Interviewer: The target is a glycosyltransferase subfamily 4-like N-terminal domain-containing protein from the Parcubacteria group: MRVIHVIPSAFEYFDDIRSRAFKLLDGLHKLGVETEAFTLQYGTPNKAEKSSIKQASPSIHNFIGSFDINSAIENFSDFDIVHLHCPFFGAAGKILRWKKLHPDTPLVLTYYRDVRIVDLMSFFIKLYNGYYLPKFFKLADAVDQFKADDRSLESIAADTILVYNSFWSQKT

The starting design is an 83-residue minibinder: DRDDIIDEIWEQLEELAEKLFEGGFDKKNSSKQRQLFYKLYEAFKELIKIIEDDDDDDDVDDLLEELQDKIKKYYRKYFEKEK

Structure prediction before any mutation:
């Protein structure tokens, strides 16, 4: 089973989501799921951001700028599952068009929280997600709302694998 | 169709945001970066207004085209080469 994860951009607005997503990828990898990651970087990552990305998982592929995104999306159909971490910023329209053209490839969403408004850019990001997230919820094959509970990362990863396996049992 | 045009406008706005954050978010705010941020904000407000008024028939497509042209002008203004 090969899963590609779409992780929010390198904007500071998503640091918590990005951190949780990379920890999930590590947990899935330890449980035998072949995972790759796609993240769109706006701007040049600073030294701390580069170190954080390198520590996450050996299967993580970082794409810089909007020009790399078409290459990443062209490869989504080579995976068994696409897992989108929300809210996010960038490539939403392209991913929606990909899903409409490839309805047989499962799309899993993890929704962590609303966008926090702290400045004008975060307000834009909130409007962006306000437009796109309903469209993704409508097309998604599974939606996982993240809950800040006492479950370990290993338990969360195991629960995620149960969702992935549900698509395989239906393909017979 | 109309959703494809709206997606293209969002993609153009994404590219402007990329240029705004080029070189890191916590760097100095130049006058150019502040002007681009204001233009980005006004474009977002205009796009949302057009989407909310989309039950007003044929005018929506014209408004979307005008917005696309404005965004292209902003891109040229802030990223064209000047000597």

Where do they meet?

Designer: All structures and binding changes here are computed predictions, not measurements. The binder's first helix lies across an aromatic patch that includes target F89, F124, Y128, Y131 and Y132. Binder W10 rests against the last four, while binder D7, E11 and E14 make polar contacts.

Interviewer: Do E to G at position 11, E to D at 14 and F to D at 37 weaken the interaction?

Designer: Yes, the predicted interaction is far weaker, with no reliable placement of the binder. Originally, E11 forms a salt bridge with target K94, E14 hydrogen-bonds to target Y128 and the A91 backbone, and F37 has no stable contact. Glycine cannot form that bridge and aspartate may be too short, but their effects can't be separated.

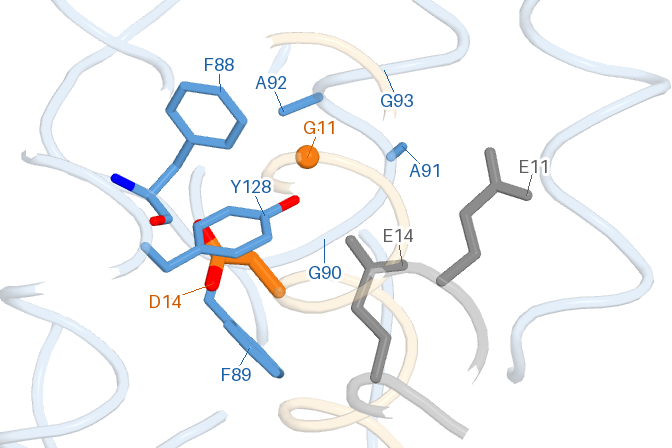
E to D at 14 and E to G at 11, overlaid on the earlier pose near target F89, A91 and Y128, with old side chains gray, new ones orange and target residues blue. These views use one predicted model apiece and draw its polar contacts as dashes; the text goes by what most predictions agree on, which may be fewer bonds.

Interviewer: What happens to binding with F to Y at position 21?

Designer: Predicted binding stays about level, so the start remains the running best. The ring keeps target M121 and adds F11 and Y13, but the binder shifts and its W10 leaves target F124, perhaps cancelling the gain.

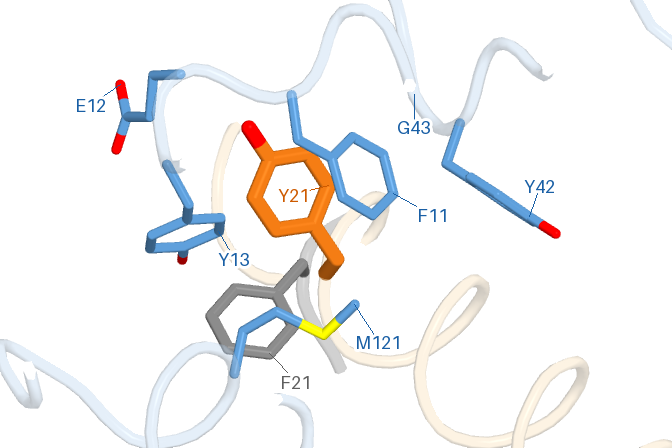
F to Y at 21 near target F11, Y13 and M121, with the old binder overlaid on the new pose.

Interviewer: Does F to V at position 44 disrupt association?

Designer: No, modelled association is essentially unaffected, and the replacement isn't kept. Valine meets target F124 and L127, where phenylalanine had no lasting contact, but the pose moves and binder E11 loses its bridge to target K94.

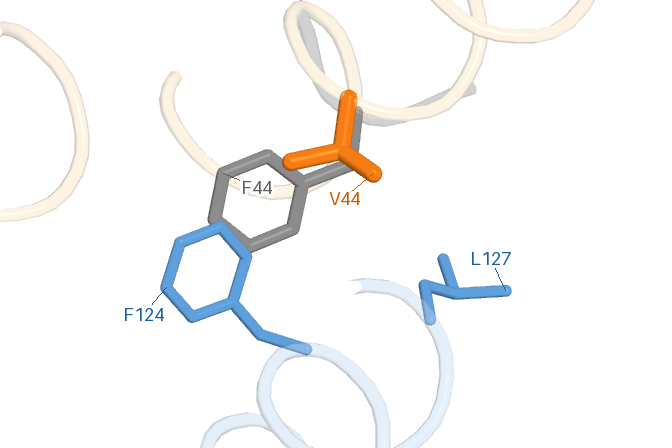
F to V at 44 beside target F124 and L127.

Interviewer: If we combine F to Y at position 21, F to L at 44 and Q to R at 68, do we lose affinity?

Designer: No, we gain predicted affinity, and this becomes the running best. Binder Y21 trades target M121 for F11 and Y13, binder L44 gains target F124 and L127, and position 68 stays off the interface. The added packing may explain it, though no single replacement can take the credit.

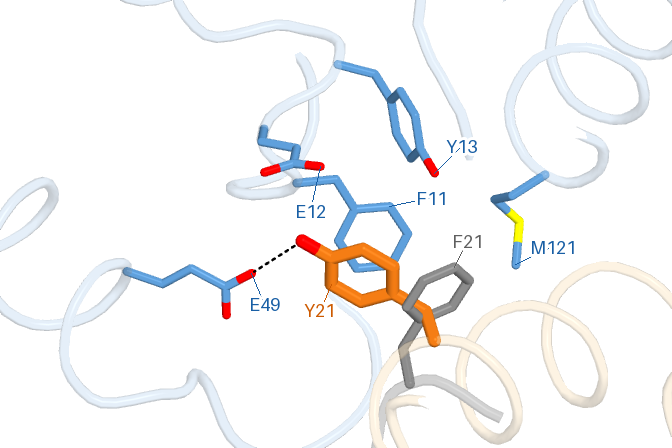
F to Y at 21 near target F11, Y13 and M121.

Interviewer: If the binder carried D to E at position 7 and W to L at 10, would binding get stronger?

Designer: No, it is expected to weaken. Position 7 loses target G93 and its hydrogen bond to Y132. Leucine keeps target Y131 and Y132 but misses F124 and Y128, suggesting it is too small to span the patch. Elsewhere, one salt bridge forms and another breaks.

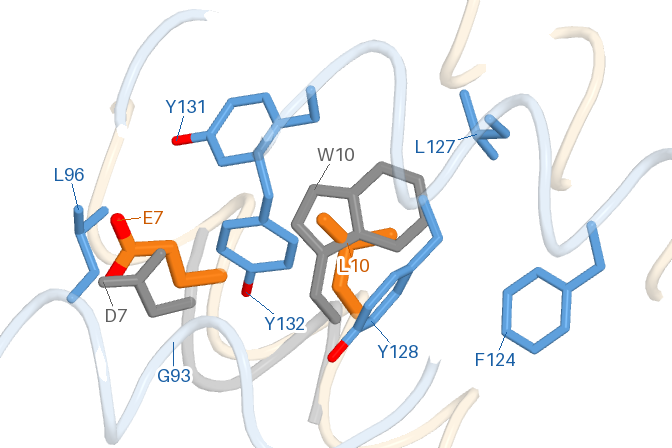
W to L at 10 and D to E at 7 near target G93, F124, Y128, Y131 and Y132.

Interviewer: Does a variant with D to L at position 7 and E to N at 22 bind less or more avidly than the running best?

Designer: Less avidly, by prediction. Leucine still touches target G93 but cannot hydrogen-bond to Y132, while position 22 leaves target G43 and only grazes Y42. The lost bond may matter more than the new contacts made by binder K70 and Y74.

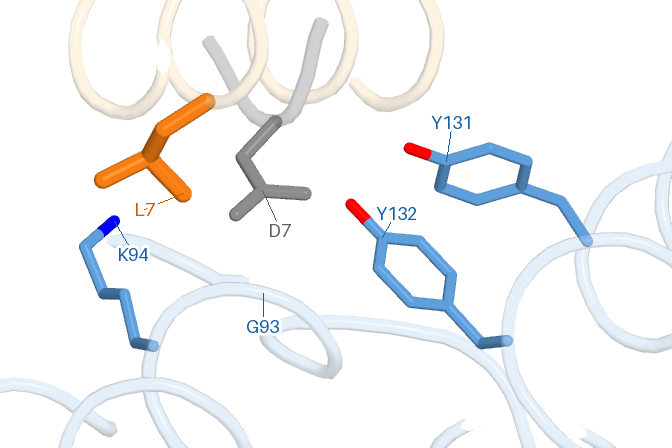
D to L at 7 beside target G93 and Y132.

Interviewer: Does L to G at position 13 weaken the interaction?

Designer: Yes, the computed interaction weakens. Leucine sits against target F124, which glycine hardly reaches, although binder L40 now contacts that ring. Glycine probably costs both packing and helix stability.

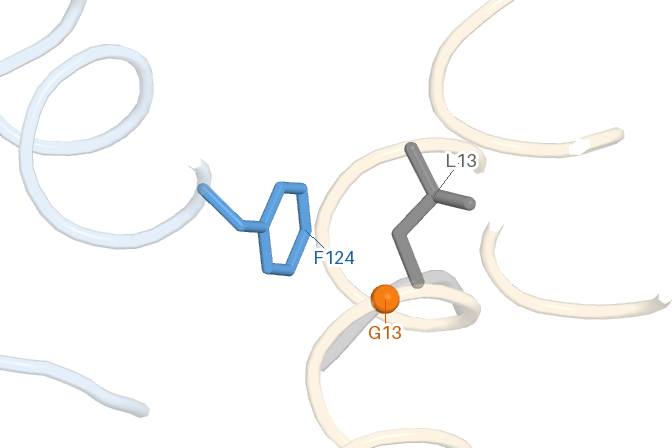
L to G at 13 beside target F124.

Interviewer: What happens with E to L at position 11 and E to R at 22?

Designer: Predicted binding decreases. Leucine gives up the salt bridge to target K94 and merely brushes it. Position 22 exchanges contact with target G43 for a hydrogen bond to the Y42 backbone, and binder Y21 gains one to target E12. The missing charge pair may outweigh both.

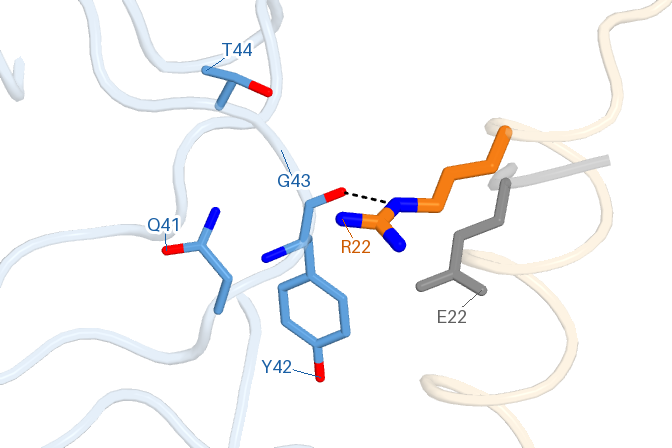
E to R at 22 near target Y42 and G43.

Interviewer: Do L to P at position 13 and E to P at 22 disrupt association?

Designer: Yes, modelled association is severely disrupted. The original residues touch target F124 and G43 respectively, whereas the variant has no dependable pose. Proline lacks a backbone amide hydrogen, so these replacements plausibly distort the first helix.

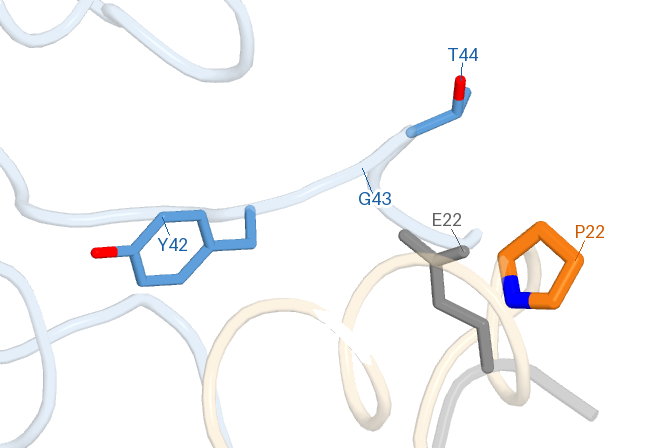
E to P at 22, overlaid on the earlier pose near target Y42, G43 and T44.

Interviewer: If we make E to L at position 18 and F to W at 37, do we lose affinity?

Designer: No, predicted affinity rises greatly, and both join the running best. Position 18 keeps target F11 and Y42 and adds F89, while position 37 keeps target L120 and adds M121. Binder Y21 and L40 also gain packing, though binder E14 loses target G90 and A91. Fuller coverage of nonpolar surface is the likely reason, with each replacement's share unknown.

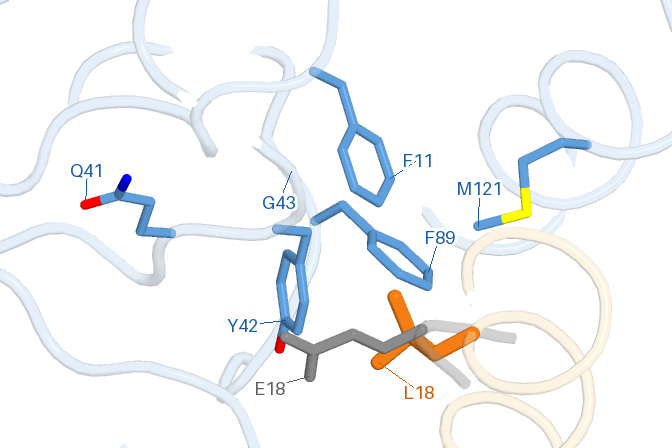
E to L at 18 among target F11, Y42 and F89.

Interviewer: With N to Y at position 29, would binding get stronger?

Designer: Yes, it is predicted to strengthen, making this the running best. The loop asparagine has no regular partner, whereas tyrosine lies against target L120. Binder Y41 loses that contact, but the new ring presumably covers the leucine well.

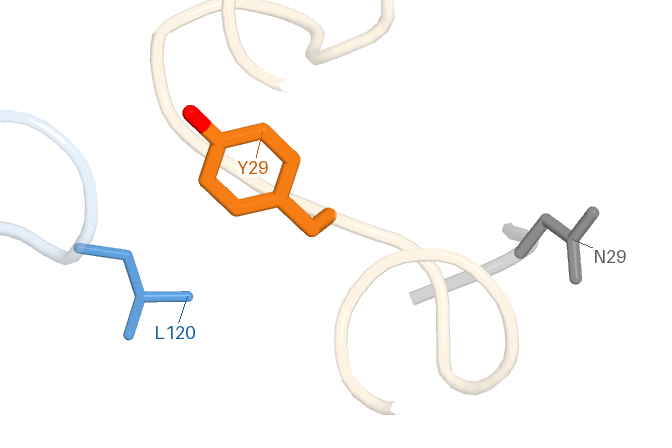
N to Y at 29 beside target L120, with the old binder overlaid on the new pose.

Interviewer: Does a variant with E to D at position 11, E to L at 15 and L to T at 40 bind less or more avidly?

Designer: Far less avidly, in the prediction. Aspartate preserves the bridge to target K94, and position 15 makes no stable contact either way. Threonine only skims target F124, which leucine packed against, and binder E14 loses both its packing and its hydrogen bond with target Y128. Either loss could contribute.

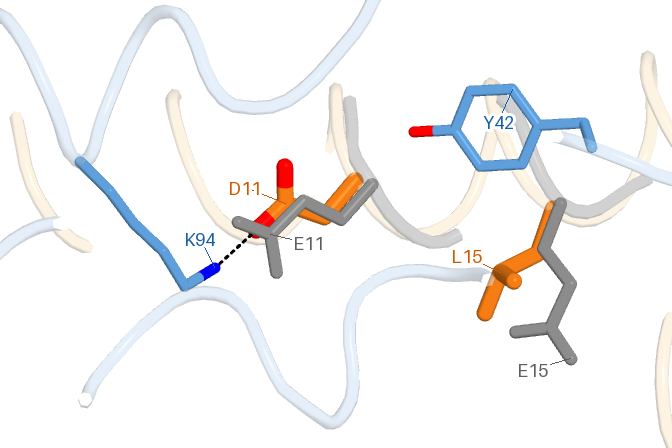
E to D at 11 and E to L at 15, with target Y42 and K94.

Interviewer: Does W to F at position 10 weaken the interaction?

Designer: Yes, the modelled interaction weakens. Phenylalanine retains target Y128, Y131 and Y132 but not F124, and binder Y21 loses target F11. Tryptophan's breadth seems to matter beyond simply being aromatic.

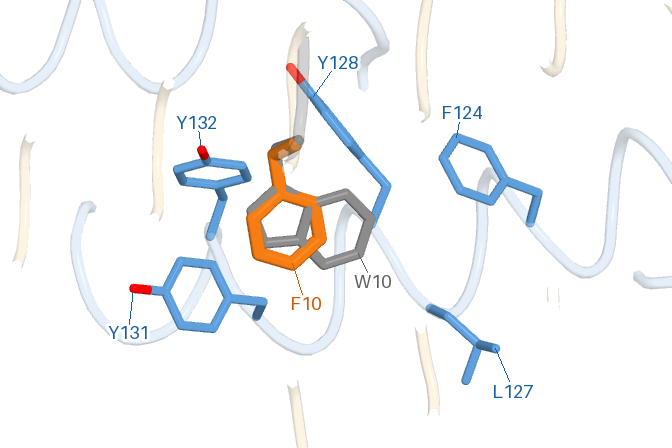
W to F at 10 among target F124, Y128, Y131 and Y132.

Interviewer: What does W to H at position 37 do to binding?

Designer: Predicted binding drops sharply. Histidine holds target L120 but loses M121, and the pose shifts. Binder E14 regains target G90 and A91, while binder D3, D7 and Y29 all lose contacts. A smaller, more polar ring apparently anchors this greasy spot poorly.

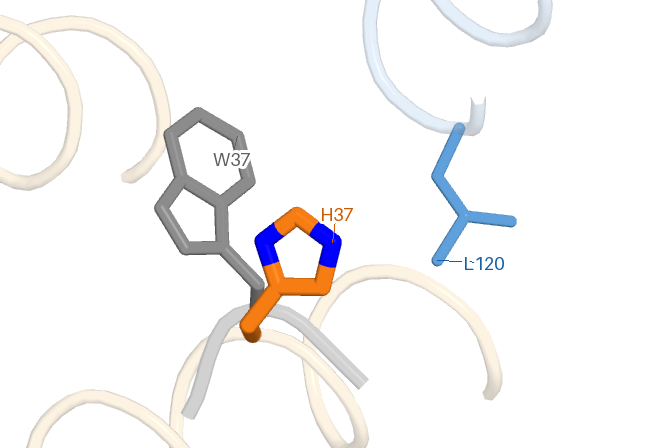
W to H at 37 beside target L120, with the old binder overlaid on the new pose.

Interviewer: Do E to V at position 14, E to G at 15 and L to Y at 40 disrupt association?

Designer: Yes, computed association suffers greatly. Valine still touches target F89 and Y128 but forfeits the hydrogen bond to the latter. Position 40 keeps target F124, and position 15 remains out of contact, though glycine may loosen the helix. The binder moves, gaining some contacts but losing bridges to target K94 and K100, so several causes are possible.

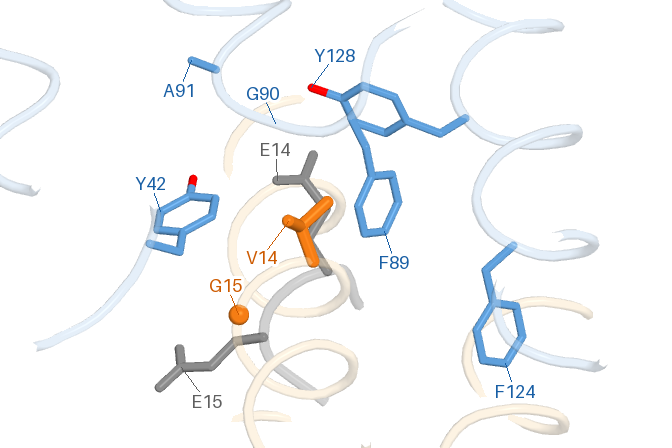
E to V at 14 and E to G at 15, with target Y42, F89 and Y128.

Interviewer: If we make W to F at position 10 and I to Q at 48, do we lose affinity?

Designer: Yes, predicted affinity falls. Position 10 again loses target F124, and neither residue at 48 steadily touches the target. Phenylalanine is unfavorable alone, so it may account for the decline.

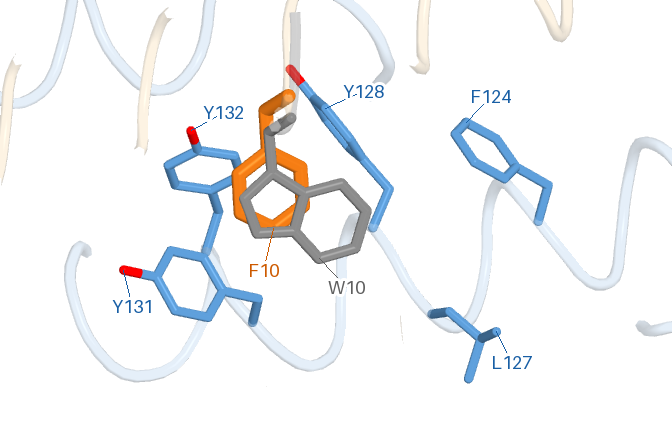
W to F at 10 near target F124, L127, Y128, Y131 and Y132.

Interviewer: Which design is best overall?

Designer: The one carrying E to L at 18, F to Y at 21, N to Y at 29, F to W at 37, F to L at 44 and Q to R at 68. It is predicted to bind far better than the start, with a confidently modelled interface: DRDDIIDEIWEQLEELALKLYEGGFDKKYSSKQRQLWYKLYEALKELIKIIEDDDDDDDVDDLLEELRDKIKKYYRKYFEKEK

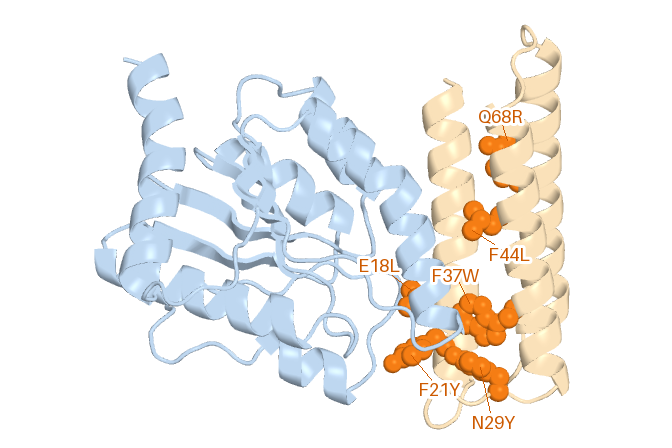
The final complex, with the target pale blue, the binder pale orange and side chains that differ from the start as orange spheres.

Interviewer: What does this target want from a binder?

Designer: The predictions favor broad hydrophobic coverage. Single replacements support tryptophan at 10 across the target's aromatic patch, leucine at 13 on target F124, tryptophan at 37 on target L120 and M121, and tyrosine at 29 on target L120. Binder L18, Y21, L40 and L44 extend that surface, though their support comes only from combined changes.

Combined changes also suggest keeping the binder's acidic contacts: D7 with target Y132, E11 with target K94 and E14 with target Y128. The predictions argue against shrinking either tryptophan, making those acids nonpolar, or putting glycine or proline into the first helix.